Designing a minibinder against a cystatin domain

A leucine stands out from one strand of our target, just before the chain turns into a short valine, serine and glycine loop. The target is a cystatin domain-containing protein from Bilateria, and the binder has 83 residues. Every structure and binding effect here comes from a model's predictions, and none is an experimental finding.

The target sequence is: MSVGRTSEIHKATEEVQHLAEEIRGDLEAKTGRHFPEFKAIEYMTQLVSGINYFVRIQVDDNDYIHVRIFKPLPHTGNKPEVSNYQTSKTKDDSLTYF

The starting binder is: NEEEQEEEERRLERDIRDYTRAIRALRRLLRRHPHGNVTFRMEMESGERVSNSGPAEELRELLREVIEDLRAMRRFLRELRRQ

Predicted complex (target, then binder):
């Protein structure tokens, strides 16, 4: 029996960190915050018309944002975008699909 | 330029192969599990591991979308090759 989301959670890579940096300005604008840190910790993905990335980002001590980034198919010419996010996450919160 | 177009073509060909495999895998999965919750998993050629869990009907909708995306990518590849 599948236990759940933890088997689908991967450690962030340099590529995921780069993806997060591409949308950092958008996320700071959306939250009205300037982040002291912006380190991708973990991520999950799902297939859509492109890929949705669900990324756990550390933005301060014990302060995380979970962000959904839609990465479109390359032929569209469109850039990754923040499609949703959840603030005020702590070390006790786990990444989920949202 | 030619280098940028060649790279774009290679990326597109990889996506076409991935989506072709996804369609085949989704069809197999949905034949075996036509109802209830199912989990689709696949590794892309990039190494990216994707997962979708949910009702079979939602995965049927995903299958329809992936088929249309594949068709769109094939049309785009043909246009690139005509340049």

That leucine is Leu47, and binder Tyr19, Phe40 and Val50 gather around it. The binder's second strand runs alongside target Thr45, while its second helix reaches target Ser49, Leu73 and His75. We build each mutant on the best sequence so far, the working design, and compare it with that.

We begin with Y19F/R49P, which is expected to be a weaker binder. Tyr19, on the binder's first helix, rests against target Leu47 and Leu73 and hydrogen-bonds to the backbone of target Val48 and Gly50. Phenylalanine lacks the hydroxyl for those bonds. Binder Arg49, on the second strand, meets target His10 and Thr45. The mutant cannot be placed reliably, and we cannot separate the two swaps.

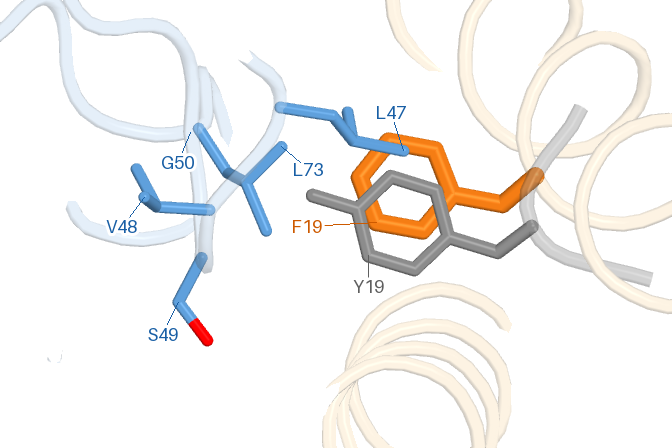
Y19F beside target Leu47, Val48, Gly50 and Leu73, with the old side chain gray, the new one orange and the target blue. Here and below, any dashes link polar atoms that lie close in one sampled model; the text goes by what most predictions agree on, which may be fewer bonds.

With H33Y/E48V, predicted affinity is much higher. On the binder's second strand, Glu48 lay against target Tyr43, Thr45 and Tyr53, hydrogen-bonding to Tyr43. Valine contacts target Glu15 and Tyr53, and neighboring binder Arg49 gains a backbone hydrogen bond to target Tyr43. Valine suits a strand and removes a negative charge near Glu15. It is the likelier contributor, since binder loop position 33 makes no lasting contact in either form. Both swaps enter the working design.

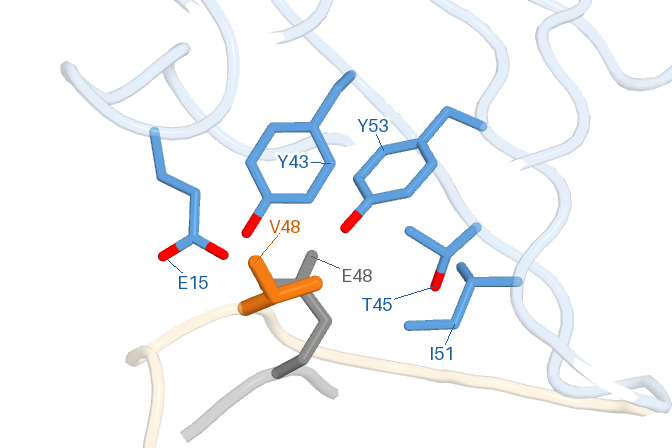
E48V among target Glu15, Tyr43, Thr45 and Tyr53.

R49M/N52F is predicted to be strongly deleterious. Methionine preserves the contacts of binder Arg49. Asn52, further along that strand, fits against target Gln46 and Leu47 and bonds to the Leu47 backbone, whereas phenylalanine only grazes the leucine. Binder Tyr19 also loses its bonds to the target loop, so the bulky ring may unsettle this whole region.

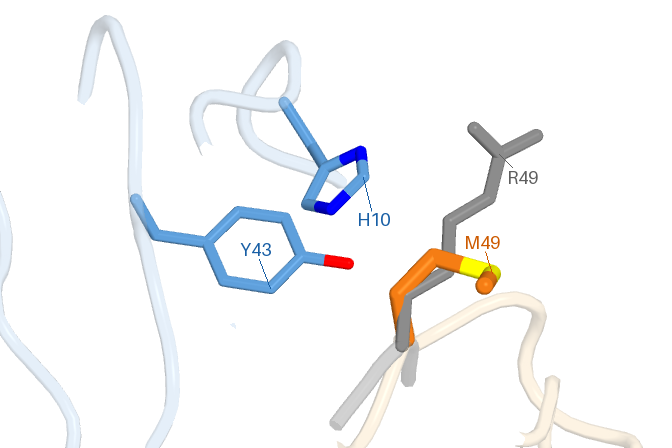
R49M beside target His10 and Tyr43.

For F40L/E65D, the prediction is roughly neutral. Leucine on the binder's first strand hardly reaches target Leu47, which Phe40 covered, but binder Val50 picks up contact there and may compensate. On the second helix, either acid at position 65 only skims target Ser49. We keep the working design as it is.

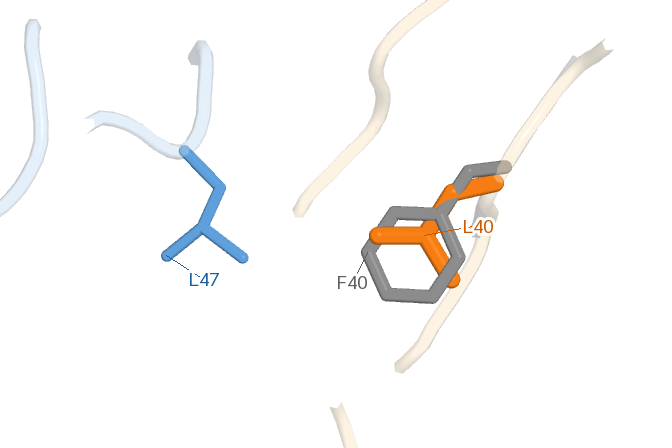
F40L next to target Leu47.

E8R/L62S is expected to be a much weaker binder. Leu62, on the binder's second helix, leans on target Leu47. The small, polar serine loses that contact, and binder Phe40 loses its hold on the same leucine. The new Arg8 on the first helix merely brushes target Pro74, so poorer hydrophobic cover for Leu47 seems the better explanation.

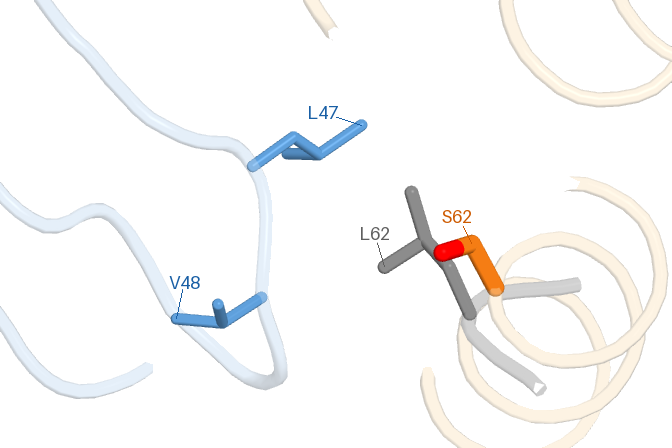
L62S near target Leu47 and Val48.

Predicted affinity is far lower for V48P/A72E, and no dependable complex emerges. Binder Val48 had contacted target Glu15 and Tyr53, and proline there removes a backbone NH and may distort the strand. On the second helix, glutamate puts a long, charged group where Ala72 sat against target His75. Either could be responsible.

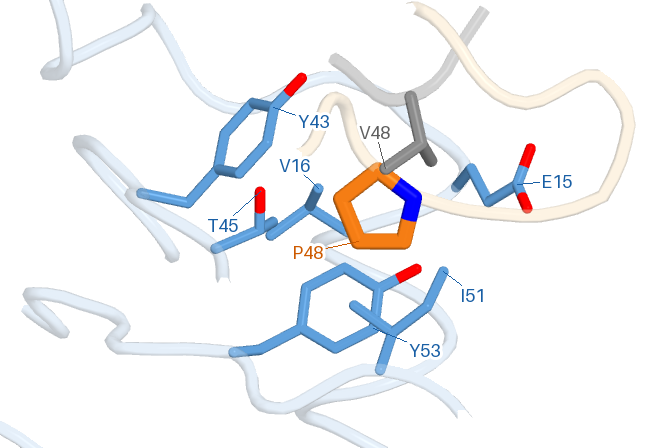
V48P laid onto the earlier design's pose, near target Glu15, Tyr43 and Tyr53.

Now take S51D/D69N, predicted to be strongly deleterious. On the binder's second helix, Asn69 keeps the aspartate's contacts with target Ser49 and Leu73. On the second strand, Asp51 bonds to target His10, but the serine's backbone bond to target Thr45 goes. Binder Tyr19 and Phe40 lose contacts too. An acid so near target Glu8 may disturb the strand pairing.

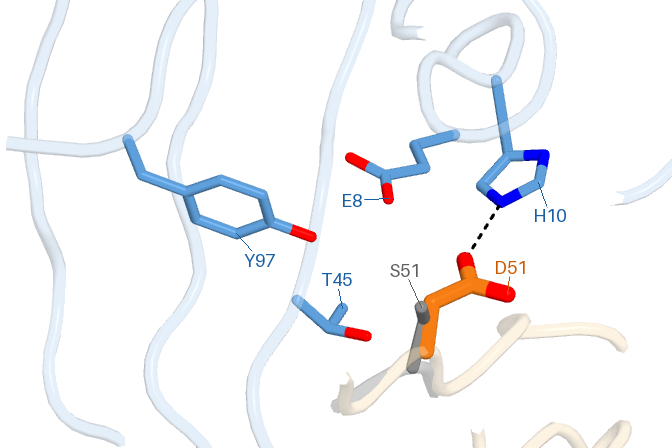
S51D among target Glu8, His10 and Thr45.

V50A/L62D/F76N gives much lower predicted affinity. These binder positions had offered hydrophobic side chains to target Ile51, Leu47 and His75, respectively. The swaps shrink the first, charge the second and make the third polar. Lost packing is a reasonable guess, though there is no trustworthy bound structure to inspect.

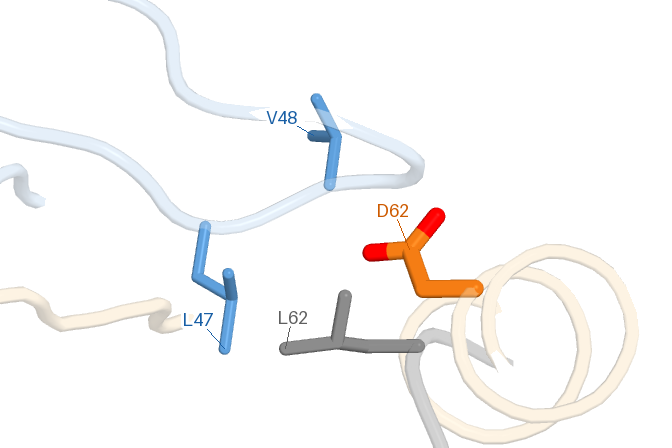
L62D near target Leu47 and Val48.

We expect Y19V/V50W/N52M to be a far weaker binder. Valine has neither the reach nor the hydroxyl of binder Tyr19, and methionine cannot reproduce the bond from binder Asn52 to the target Leu47 backbone. Tryptophan adds bulk where binder Val50 met target Ile51. The mutant's placement is uncertain, and any of these might contribute.

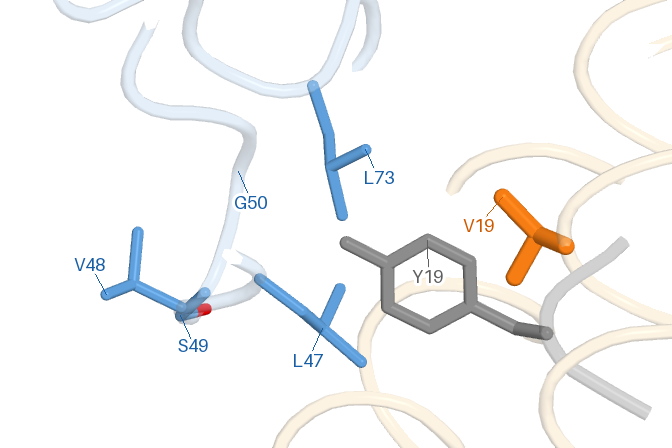
Y19V beside target Leu47, Val48, Gly50 and Leu73.

For Y19K/F76N, predicted affinity is much lower, with no convincing binding arrangement. The binder gives up the ring lying on target Leu47 and Leu73 and the ring lying on target His75. A flexible, charged lysine is probably a poor substitute between leucines, although its effect is not isolated.

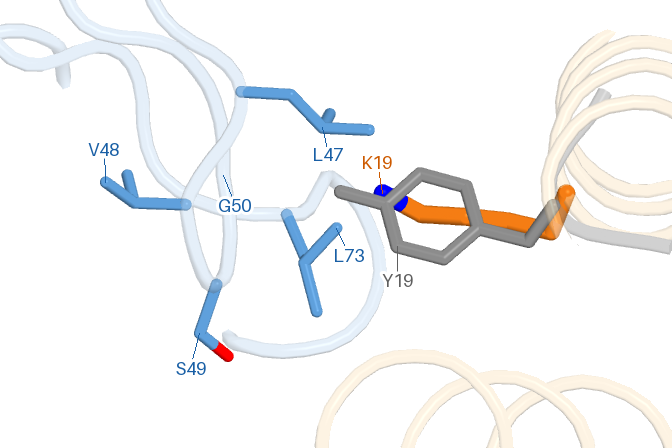
Y19K beside target Leu47, Gly50 and Leu73.

V48A/S51V is predicted to be highly deleterious. Binder Ala48 touches target Tyr43 in place of Glu15 and Tyr53. Binder Val51 lies against target Glu8 but loses the backbone bond to target Thr45, and binder Arg49 loses its own to target Tyr43. New packing around target Leu47 apparently cannot make up for a loosened strand.

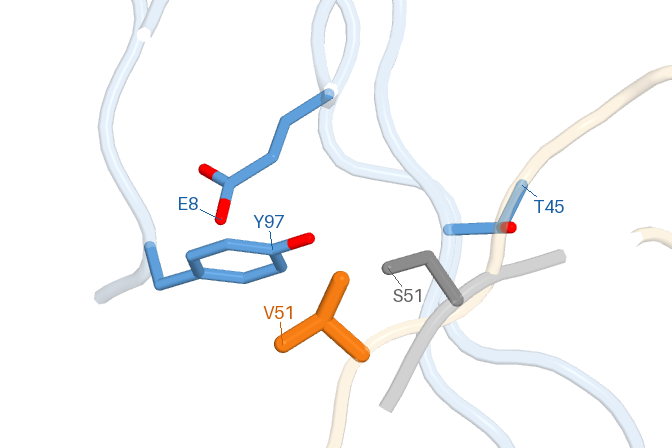
S51V near target Glu8, Thr45 and Tyr97.

R49P/E65R is expected to be a stronger binder. Binder Pro49 keeps the contact with target His10 and the backbone bond to Thr45, while giving up the bond to Tyr43. Binder Arg65 only skims target Val48 and Ser49. The gain may be indirect, as binder Ser51 now pairs backbone to backbone with target Thr45 and binder Val50 reaches target Leu47. Both swaps join the working design. Proline is tolerated here, which casts suspicion on Y19F in our first mutant, although the background differs.

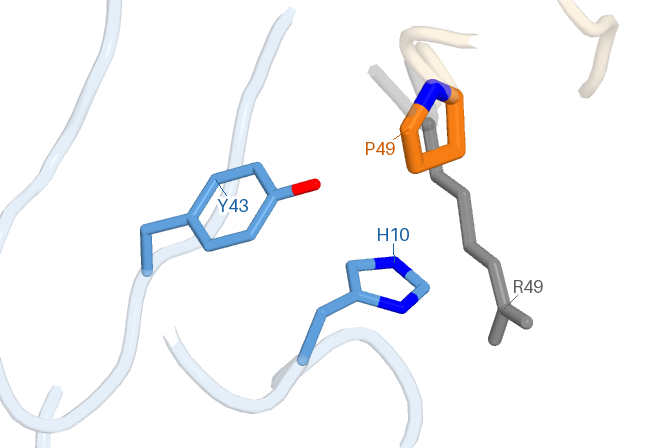
R49P beside target His10 and Tyr43.

With M44L/V48Y, predicted affinity is far lower. Met44, on the binder's first strand, rests on target Ile51, which leucine scarcely reaches. Binder Tyr48 adds contacts with target Glu15 and Tyr43, including a hydrogen bond to Glu15, and keeps Tyr53. Those additions do not explain the drop; the cost may lie in uncovering Ile51 or in accommodating the ring.

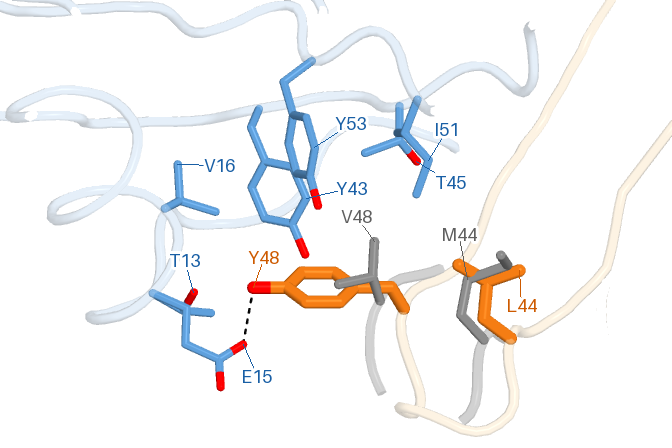
V48Y and M44L among target Glu15, Tyr43, Ile51 and Tyr53.

V48A/V50F/N52M is predicted to be strongly deleterious and yields no reliable complex. Alanine shortens the side chain facing target Tyr53. Phenylalanine may crowd the space binder Val50 occupied by target Gln46, Leu47 and Ile51, and methionine removes the amide that bonded to the Leu47 backbone.

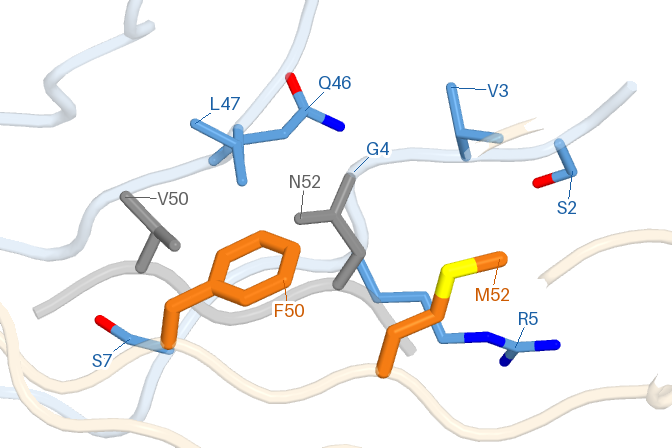
V50F and N52M near target Val3, Gln46 and Leu47.

D15A/P49Y/S53E is predicted to be beneficial. Binder Tyr49 stays against target His10 and, with a backbone NH available again, regains the bond to target Tyr43. Binder Ser53 had hardly met target Arg5, but Glu53 pairs with its backbone and hydrogen-bonds to target Ser7. On the first helix, position 15 trades target Leu73 for Pro74. A more fully engaged second strand is a plausible explanation, and all three swaps pass into the working design.

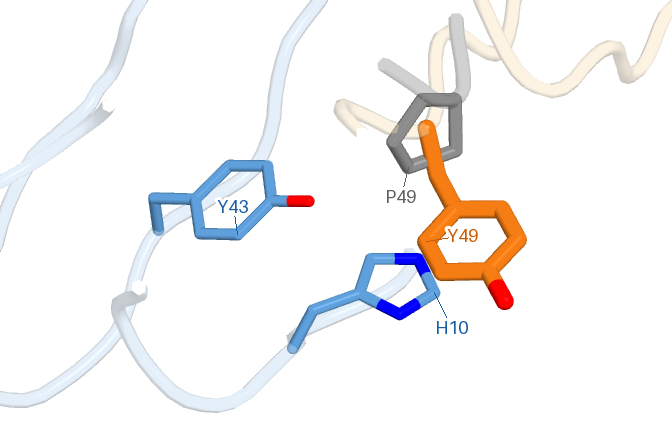
P49Y beside target His10 and Tyr43.

V48E/S51T is expected to be a much weaker binder. Binder Glu48 bonds to target Tyr53 but loses the valine's contacts with target Tyr43 and Glu15, perhaps through repulsion from the latter. Binder Thr51 still pairs with target Thr45, yet drops the serine's bonds to target Thr6. Between them, binder Tyr49 lets go of target His10 and Tyr43.

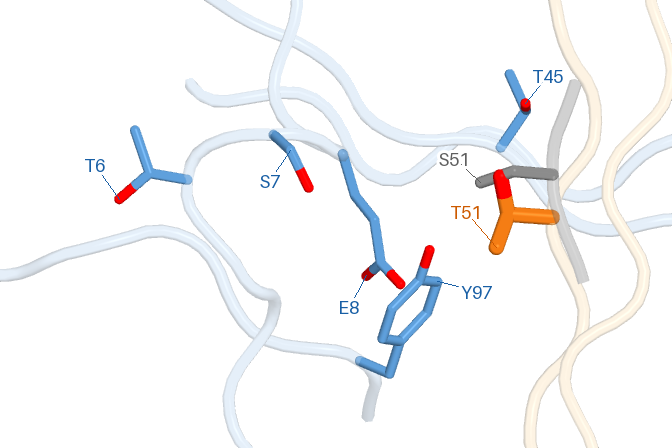
S51T among target Thr6, Glu8 and Thr45.

Predicted affinity is lower for L12P/M73L. Binder Pro12 sits more closely on target Pro74 than leucine did. Binder position 73 keeps target His75 but exchanges target Leu73 for Pro74. Farther away, binder Ser51 loses its bonds to target Thr6. Proline may strain the first helix, but the local contacts offer no clear cause.

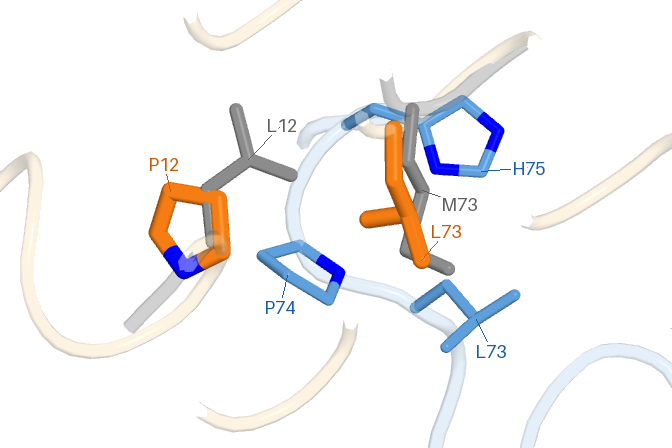
M73L and L12P around target Leu73, Pro74 and His75.

S46A/E58Q is predicted to be highly deleterious. Binder loop residue Ser46 had touched target Glu15. Glu58, on the second helix, had lain against target Ser2 and Val3 and bonded to the Gly4 backbone. Neither replacement holds a steady contact, and the binder shifts on the target, suggesting that one or both of these outlying positions help to orient it.

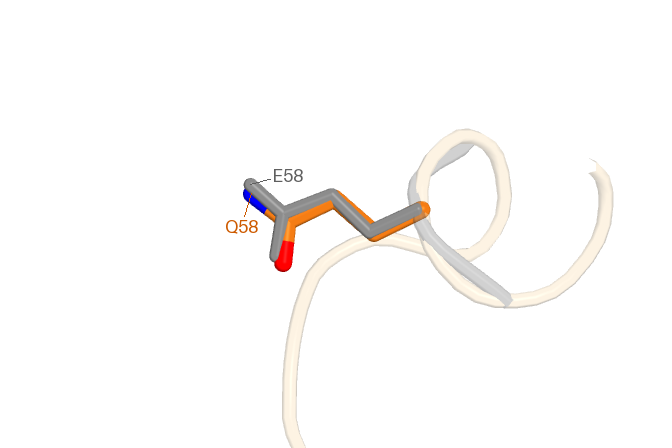
E58Q with the old binder laid onto the new pose and no target residue close enough to draw.

For Y19H/E53A, predicted affinity is far lower, and the binder's position is unresolved. Histidine is shorter and more polar than binder Tyr19, and probably cannot both cover the target leucines and reach the loop backbone. Alanine removes the binder side chain that bonded to target Ser7.

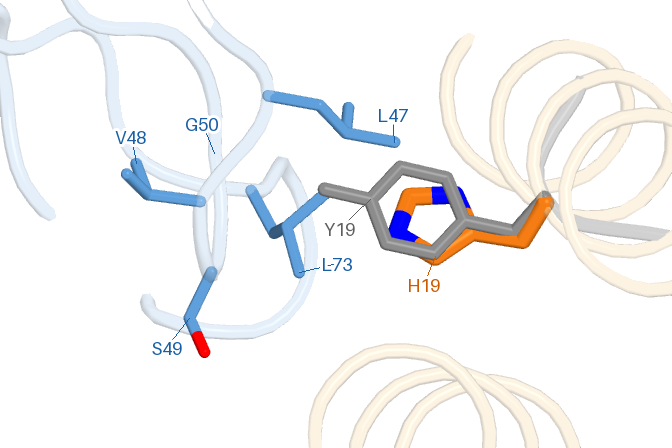
Y19H laid onto the earlier design's pose, beside target Leu47, Val48, Gly50 and Leu73.

The best design overall carries D15A/H33Y/E48V/R49Y/S53E/E65R. Its interface is modelled with confidence, and its predicted affinity is much higher than that of the starting binder.

Its sequence is: NEEEQEEEERRLERAIRDYTRAIRALRRLLRRYPHGNVTFRMEMESGVYVSNEGPAEELRELLRRVIEDLRAMRRFLRELRRQ

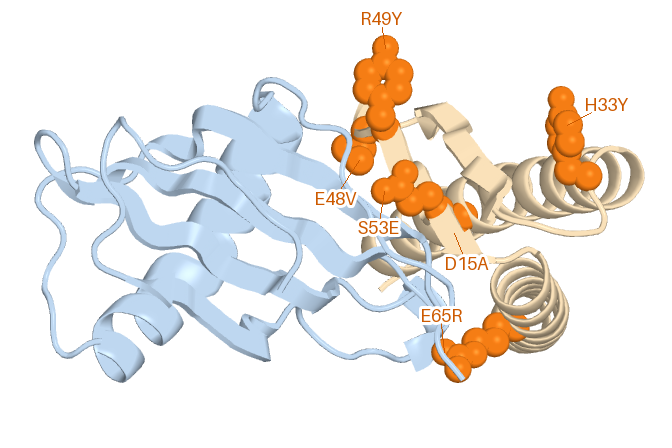
The whole final complex, with the target pale blue, the binder pale orange and side chains that differ from the start as orange spheres.

So what does this target want? The predictions favor hydrophobic cover for target Leu47, supplied by binder Tyr19, Phe40, Leu62 and Val66, with leucine apparently tolerated at 40. They also favor side chains that bond to the nearby target backbone, namely binder Tyr19 and Asn52. Every mutant that replaces either has lower predicted affinity, although swaps always come in groups, so lessons about single positions remain inferences.

Along the binder's second strand, the predictions favor a compact valine at 48 facing target Glu15, Tyr43 and Tyr53, valine at 50 joining binder Met44 on target Ile51, and a small serine at 51 pairing with target Thr45. Position 49 is more permissive, with tyrosine against target His10 in the best design. Binder Glu53 and Glu58 offer hydrogen bonds to the target's N-terminal segment, while binder Asp69 meets target Ser49, and binder Met73 and Phe76 cover target His75.

The predictions argue against small polar or charged residues at binder position 62, acids at 48 or 51, large rings at 48, 50 or 52, and alanine or proline at 48. Above all, they favor keeping the strand pairing and the cover over target Leu47 intact, since new contacts elsewhere often fail to offset their loss.